Student: Which surface of the target does this nanobody cover?

Tutor: A patch of helices, strands and loops, with both aromatic and acidic side chains, on an AraC effector-binding domain-containing protein from Bacteroides thetaiotaomicron. All structures and binding outcomes here are computed predictions, not measurements.

Student: Numbering runs sequentially along each chain, without an antibody scheme.

The target: MAGGQFNWYFQATPVSFLSYIGNYDDYVSSIFEENSWDRLYNYALAHNLLPENVEYWGICYDDTDIIDTYKCRFYACMTIKTSIESKLTDEIKCMLLPARQYAVYIHKGSYSQLENFYKVILQNIPRGYNLDEGMILERYPNSPIDTIEAELLTEVLLPIIKLK

The starting binder: QVQLQESGGGLVQAGGSLRLSCAASGTDIRINGLGWYRQAPGKEREFVATITTKDSTDYADSVKGRFTISRDNAKNTVYLQMNSLKPEDTAVYYCAVPGIVGGGAKYWGQGTQVTVSS

This is the structural model for those sequences.
């Protein structure tokens, strides 16, 4: 079921990130590898980069059709307290999440339901706006560590632009 | 050095029971959840049960009412009580610590074999 619609501005936010190459149907195949968000956290802790409030993000980094976002290149992201536009290691890099306007949609449930959720929200862009080009962001306010699948939250941020 | 050691697997007849244990070291199950997964030959690994740090539990439909997950914080151990076992429960059972977000667990055990004979 689609969550609420929001139209809010987002300030540029420094993140560290890892490229996560795979599809979401391969949840099992990624099981044998270290979790990307945990790697980002451990690095930031060890290097005094943890911000006061850590946030976990994902980026579907493709420039066109959202329908295939689960099968696209994916960036696992974590906020850091220092804005660095360079690589931290060979794999862990930094960028700013763009300061721009997004429509925000909230999904409650298993991450496996997100593909269908995207189909719904793309038909529900706020009146007076179009979907714009740019990165589609996901924010993960809670965690499987303490939250069962039915209660997991995913905030999806669609880049939008006002109609003229 | 986080390690998860499964034990309690074995051969059992249909209708029987087994209790699996997952002893954790190098991590604290009070601040990490823990789950059970299984993989039968020629099949993909599938979710079985999970217990969160808030003691919320969830189960795959195929095991609801037959399997019970629990934990003993003093022993840093999570259990899977498996009752009314069926041949289709035959698999290698893995325990795992979930990551902060999806996209894989952060730690996996080596697995313990459960074989249910008809």
């Amino acid at each position: 079921m689609a969550g609420g619609q929001f139209n809010w501005y987002f300030q540029a936010t420094p993140v560290s990130f890892l490229s996560y190459i795979g599809n979401y149907d391969d949840y099992v195949s990624s099981i044998f590898e270290e979790n990307s968000w945990d790697r980002l956290y451990n690095y930031a802790l060890a290097h005094n980069l943890l911000p006061e409030n850590v946030e976990y993000w994902g980026i579907c980094y493709d420039d066109t059709d959202i329908i295939d976002t689960y099968k696209c290149r994916f960036y696992a992201c974590m906020t850091i307290k220092t804005s660095i536009e360079s690589k931290l290691t060979d794999e862990i890099k930094c960028m700013l999440l763009p300061a721009r306007q997004y429509a925000v949609y909230i999904h409650k449930g298993s991450y496996s339901q997100l593909e269908n959720f995207y189909k719904v929200i793309l038909q529900n862009i706020p009146r007076g706006y179009n979907l714009d080009e740019g990165m589609i962001l996901e924010r993960y306010p809670n965690s499987p560590i303490d939250t069962i699948e039915a209660e997991l939250l995913t905030e999806v941020l669609l880049p939008i632009i006002k109609l003229k | 050095q986080v390690q998860l050691q499964e034990s309690g697997g074995g051969l059992v007849q249909a209708g029987g029971s087994l209790r699996l244990s997952c002893a954790a070291s190098g991590t604290d199950i009070r601040i990490n959840g823990l789950g059970w997964y299984r993989q039968a030959p020629g099949k993909e690994r599938e979710f079985v049960a999970t217990i969160t740090t808030k003691d919320s539990t969830d189960y795959a439909d195929s095991v609801k009412g037959r399997f019970t997950i629990s934990r003993d914080n003093a022993k840093n151990t999570v259990y899977l009580q498996m009752n009314s076992l069926k041949p289709e429960d035959t698999a290698v059972y893995y325990c795992a610590v979930p990551g902060i977000v999806g996209g894989g667990a952060k730690y996996w055990g080596q697995g313990t074999q459960v074989t249910v004979s008809s």

Would I100N with A105Y, both in CDR3, tighten or loosen the grip?

Tutor: Loosen it greatly, the prediction says. Binder Ile100 lies against target Trp37, Asp38, Tyr41 and Tyr56, while binder Ala105 only skims the surface. The candidate has no reliable pose, perhaps because polar asparagine suits those rings poorly.

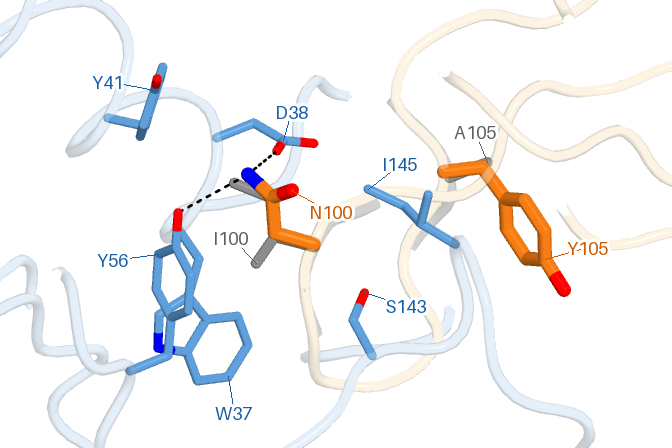
I100N and A105Y near target Trp37, Asp38, Tyr41 and Tyr56, with old side chains gray, new ones orange and target residues blue. Each close-up shows one of several predicted models, with close polar atoms joined by dashes; the discussion ignores those that don't recur across predictions.

Student: Verdict on G102D?

Tutor: Predicted to be highly detrimental. This CDR3 glycine's backbone hydrogen-bonds to target Asn35, and with aspartate the binder cannot be placed confidently. The loop may need glycine's small size or flexibility.

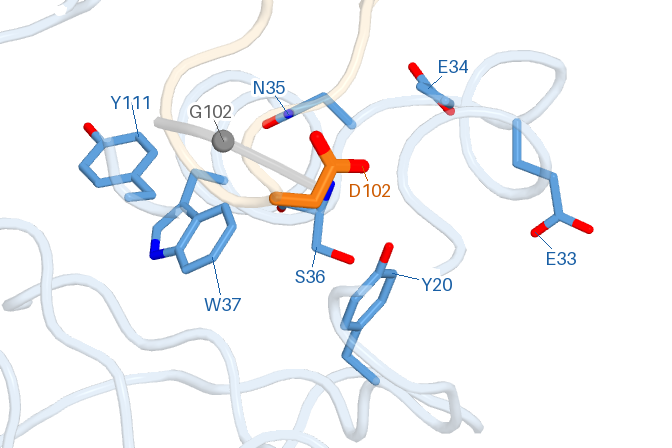
G102D laid onto the earlier pose, near target Asn35, Trp37 and Tyr111.

Student: Is G102D worth it alongside T52I, in CDR2?

Tutor: Probably not; binding is predicted to fall steeply. Binder Thr52 rests against target Asp146, Thr147 and Ile148, and the candidate yields no dependable complex. Since G102D does that alone, the isoleucine's effect is unknown.

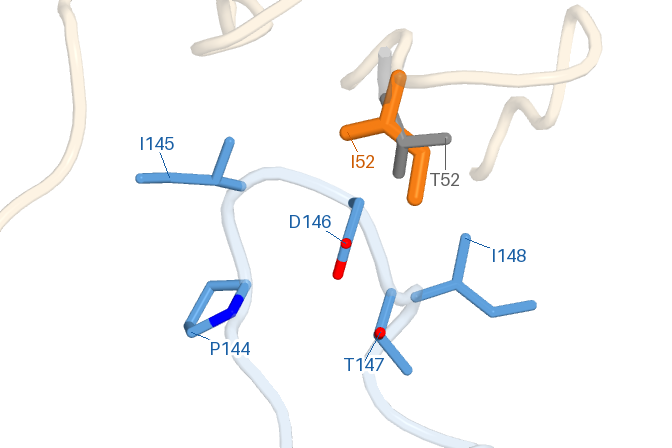
T52I laid onto the earlier pose, beside target Asp146, Thr147 and Ile148.

Student: Assume A105Y comes alone. Is binding predicted to drop?

Tutor: No, it's predicted to stay level, so the start remains the running best. Like alanine, tyrosine merely grazes target Glu33 and Asn35. That points to I100N as the damaging half of the earlier pair.

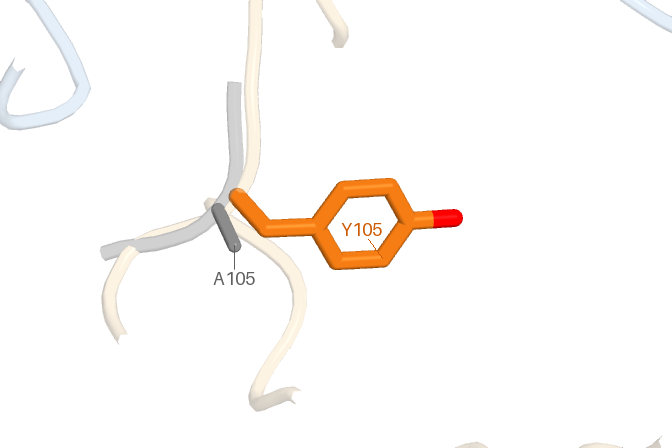
A105Y, with no target residue close enough to draw.

Student: Would G102P tighten or loosen the grip?

Tutor: Loosen it sharply, as modelled. Proline keeps the backbone bond to target Asn35 and adds contact with Tyr111 and Tyr140, but binder Ile100 loses target Trp37. The rigid ring may distort the loop.

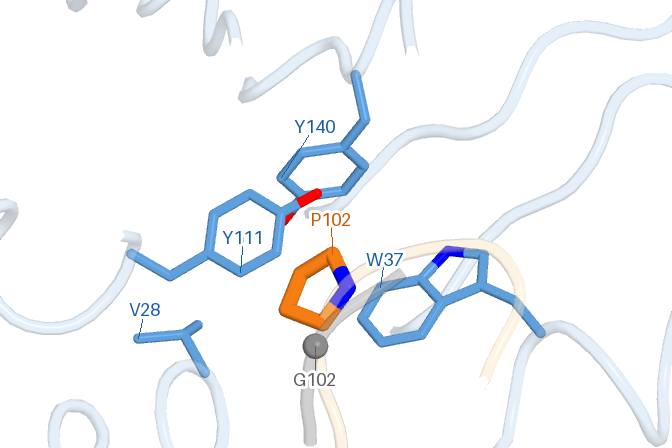
G102P among target Val28, Trp37, Tyr111 and Tyr140.

Student: Verdict on G99R, in CDR3?

Tutor: Beneficial in the prediction, and it becomes the running best. Glycine makes only glancing contacts, whereas arginine hydrogen-bonds to the backbone of target Ser30 and Phe32. Its long reach and hydrogen-bond donors suit backbone carbonyls. That apparently outweighs the losses: binder Thr52 leaves target Ile148, binder Val101 leaves target Tyr111, and binder Gly102 gives up its bond to target Asn35.

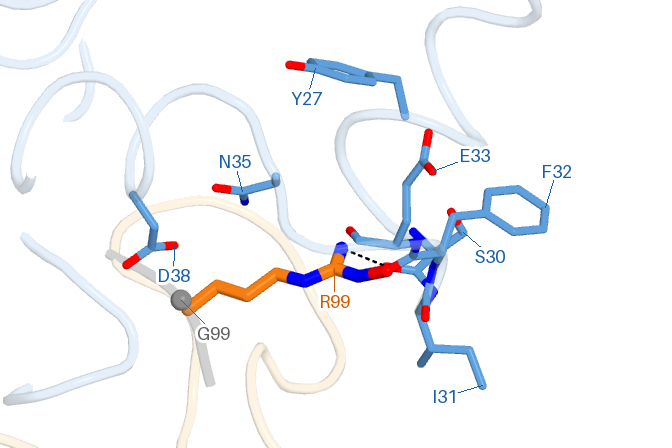
G99R near target Ser30, Phe32, Asn35 and Asp38.

Student: I'm thinking about T52Q on top of that. Worth it?

Tutor: Probably not; a large fall in binding is predicted. Threonine fits against target Asp146 and Thr147, while glutamine leaves the pose uncertain. It may be too long for that spot.

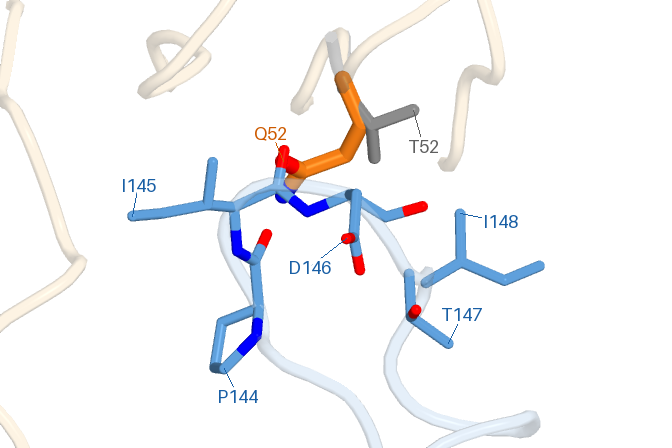
T52Q laid onto the earlier pose, beside target Asp146 and Thr147.

Student: Assume V101S is introduced. Is binding predicted to drop?

Tutor: Yes, predicted to drop a long way. This CDR3 valine nestles among target Trp37, Tyr56 and Tyr140. Serine gives no trustworthy pose, plausibly because a small polar group cannot replace that hydrophobic contact.

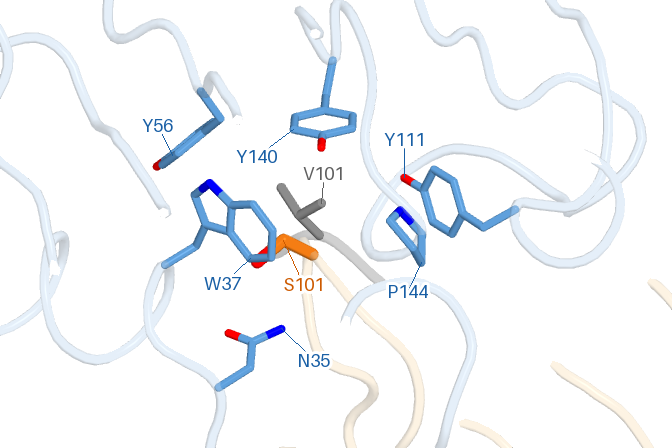
V101S laid onto the earlier pose, among target Trp37, Tyr56 and Tyr140.

Student: With Arg99 now in the binder, would G102P tighten or loosen the grip?

Tutor: Loosen it greatly again, by prediction. The glycine now just brushes target Val28, Tyr111 and Pro144, yet proline leaves no convincing complex. Backbone shape probably matters more here than contact.

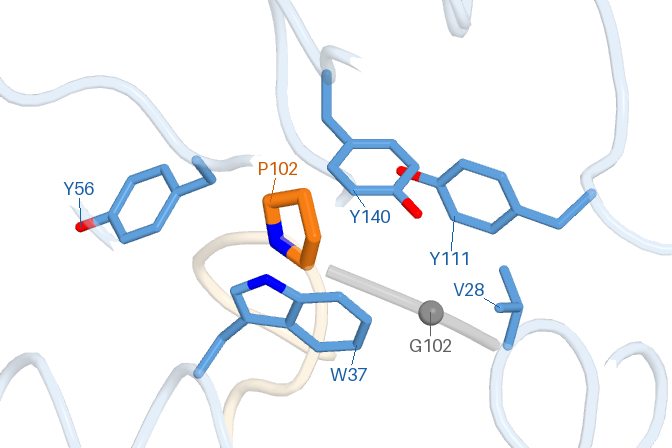
G102P laid onto the earlier pose, near target Val28, Tyr111 and Tyr140.

Student: Verdict on T53L, in CDR2?

Tutor: Detrimental, as computed. Leucine preserves the backbone-to-backbone hydrogen bond with target Ile145 and adds packing against Ile145 and Asp146. Those contacts don't explain the decline.

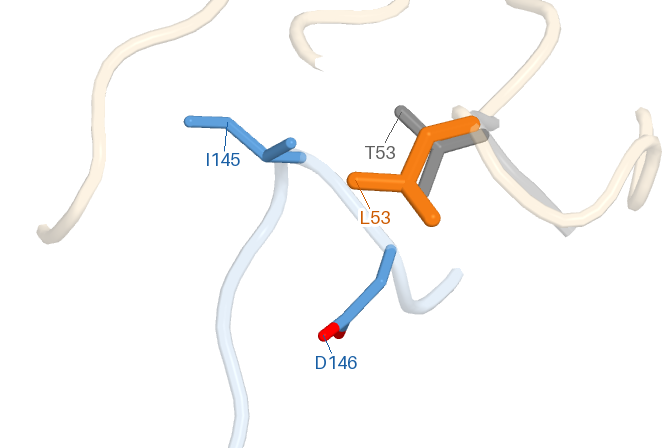
T53L beside target Ile145 and Asp146.

Student: What about V101R with G102L? Worth it?

Tutor: Probably not; predicted binding falls heavily, and no pose is reliable. The pair puts a charge where valine meets target Trp37, Tyr56 and Tyr140, and bulk where glycine has none. Either swap could be responsible.

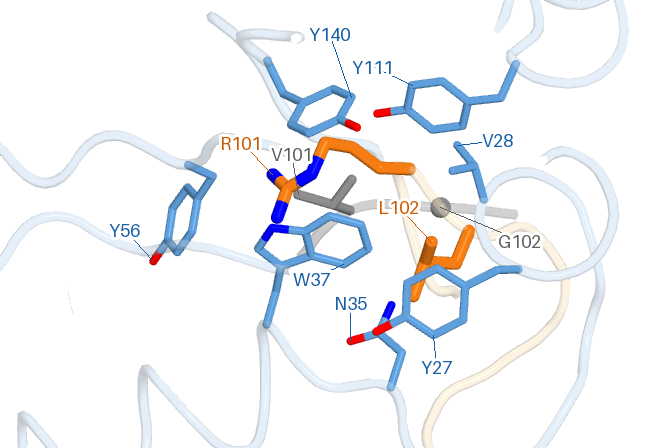
V101R and G102L laid onto the earlier pose, near target Trp37, Tyr56, Tyr111 and Tyr140.

Student: Suppose N32H goes into CDR1. Is binding predicted to drop?

Tutor: Yes, predicted to drop. Histidine presses against target Ile145, which asparagine hardly reaches, but binder Arg99 loses its bond to the backbone of target Ser30. The trade seems unfavorable.

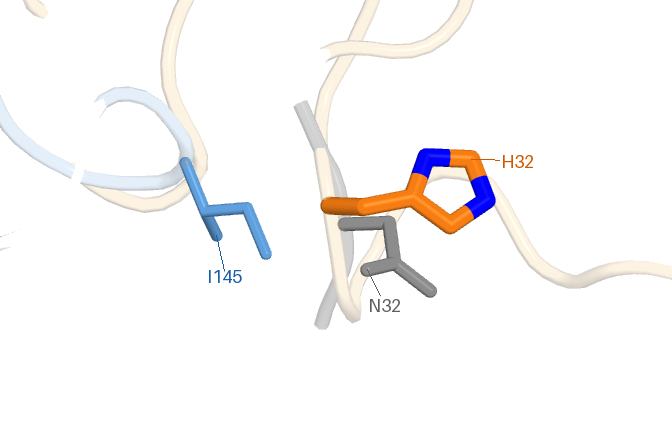
N32H beside target Ile145.

Student: Would T57M, in CDR2, tighten or loosen the grip?

Tutor: Neither, likely; predicted binding is about the same. Both side chains only graze target Ile148, so the extra hydrophobic length seems to go unused. The swap isn't kept.

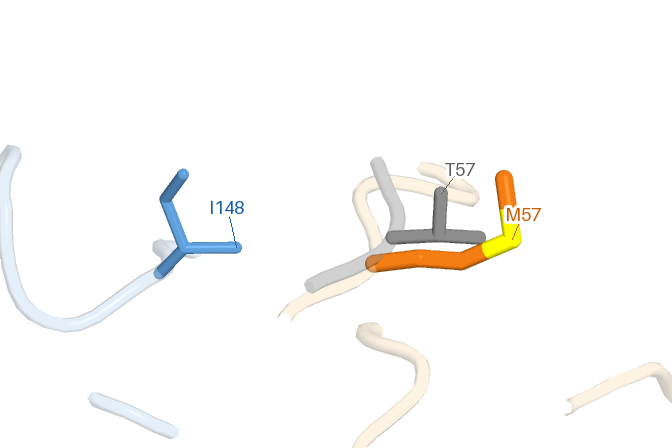
T57M beside target Ile148.

Student: Verdict on G104K with K106Q, in CDR3?

Tutor: Strongly detrimental in the prediction. Binder Gly104 skims target Ser30 and Ile31, and binder Lys106 forms a salt bridge with target Asp38. The candidate cannot be placed reliably. Glutamine lacks the charge for that bridge, and replacing glycine may strain the loop, but the effects can't be separated.

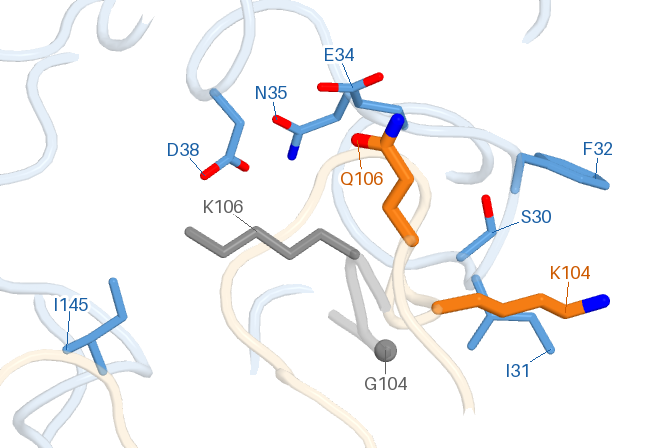
G104K and K106Q laid onto the earlier pose, near target Ser30, Ile31 and Asp38.

Student: Is K54Y, in CDR2, worth it?

Tutor: Probably not; binding is expected to fall sharply. Lysine lies along target Asp146, and tyrosine leaves the pose unresolved. A flexible, positive side chain may suit that acidic neighbor better than a bulky ring.

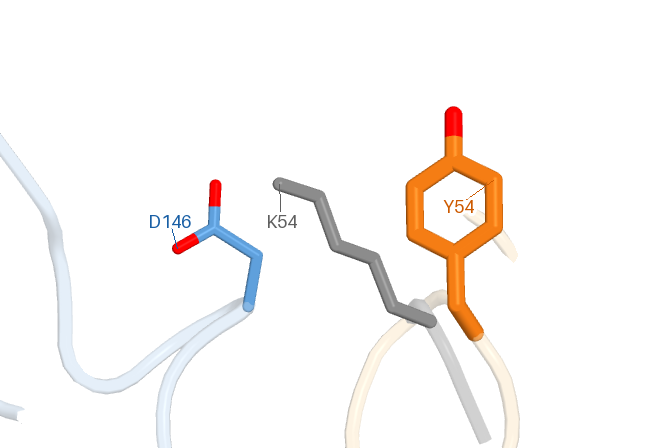
K54Y laid onto the earlier pose, beside target Asp146.

Student: Assume T53R and D58E enter CDR2 together. Is binding predicted to drop?

Tutor: Yes, predicted to drop steeply, despite added contacts. Arginine keeps the backbone bond to target Ile145 and gains a salt bridge with Asp146. Glutamate retains contact with target Ile148 and hydrogen-bonds to the backbone of Glu149, but also nears that residue's negative charge. Repulsion may contribute, though neither swap is isolated.

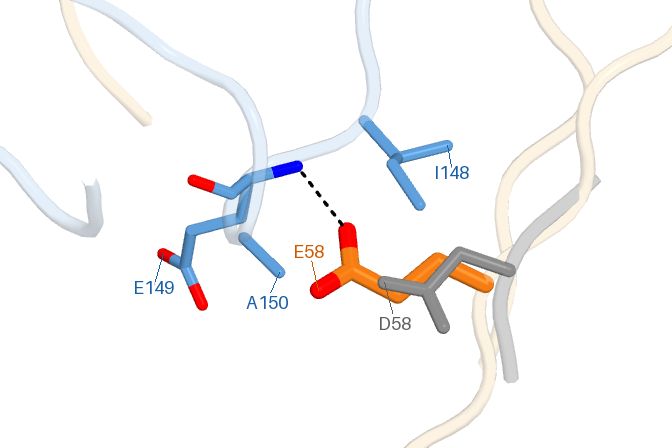
D58E near target Ile148, Glu149 and Ala150.

Student: Would D58G with G103L tighten or loosen the grip?

Tutor: Tighten it, the prediction says, making this the running best. In CDR3, binder Gly103 has a backbone bond to target Val28; leucine instead settles against target Val28, Tyr111 and Ser112. Binder Gly58 largely lets go of target Ile148, while binder Thr52 regains it. The gain could come from hydrophobic burial, from removing an acid near an acidic loop, or both.

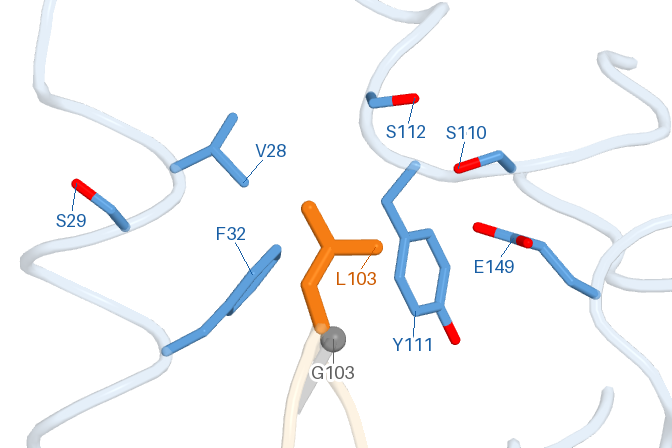
G103L near target Val28, Tyr111 and Ser112.

Student: Verdict on T52A with V101Y?

Tutor: Very detrimental, as predicted, with no dependable pose. Alanine offers less than threonine to target Asp146, Thr147 and Ile148, and tyrosine may crowd valine's place among target Trp37, Tyr56 and Tyr140. Either could account for it.

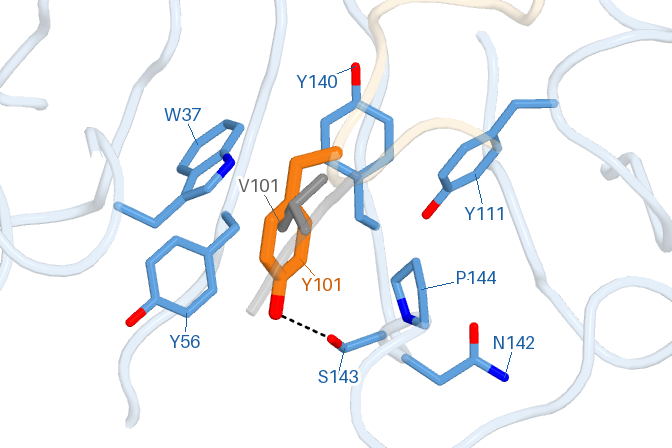
V101Y among target Trp37, Tyr56, Tyr111 and Tyr140.

Student: Which design is best overall?

Tutor: The one carrying D58G, G99R and G103L, predicted to bind far better than the start. Its interface is modelled with confidence, and binder Arg99 now hydrogen-bonds to target Asn35 and the backbone of Phe32.

Its sequence: QVQLQESGGGLVQAGGSLRLSCAASGTDIRINGLGWYRQAPGKEREFVATITTKDSTGYADSVKGRFTISRDNAKNTVYLQMNSLKPEDTAVYYCAVPRIVGLGAKYWGQGTQVTVSS

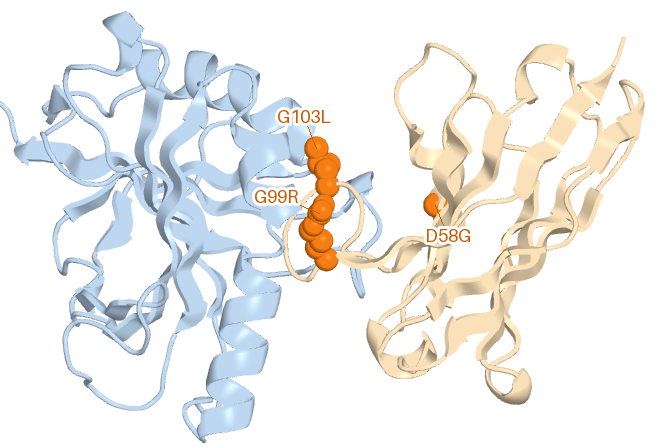
The whole final complex, target pale blue and binder pale orange, with side chains that differ from the start as orange spheres.

Student: So what does this target want from a binder?

Tutor: The predictions favor aliphatic CDR3 side chains against the target's aromatic patch: binder Ile100, Val101 and probably Leu103, with glycine kept at 102. Around them, they favor binder Arg99 donating hydrogen bonds and, less certainly, Lys106 pairing with target Asp38. In CDR2, they favor compact Thr52 and Thr53 and positive Lys54 along the target loop from Ile145 to Ile148.

They disfavor polar replacements at binder 100 or 101, larger residues at 52 to 54, histidine at 32, and possibly an acid reaching toward target Glu149. The swaps at binder 57 and 105 change little, and extra contacts alone don't ensure better predicted binding.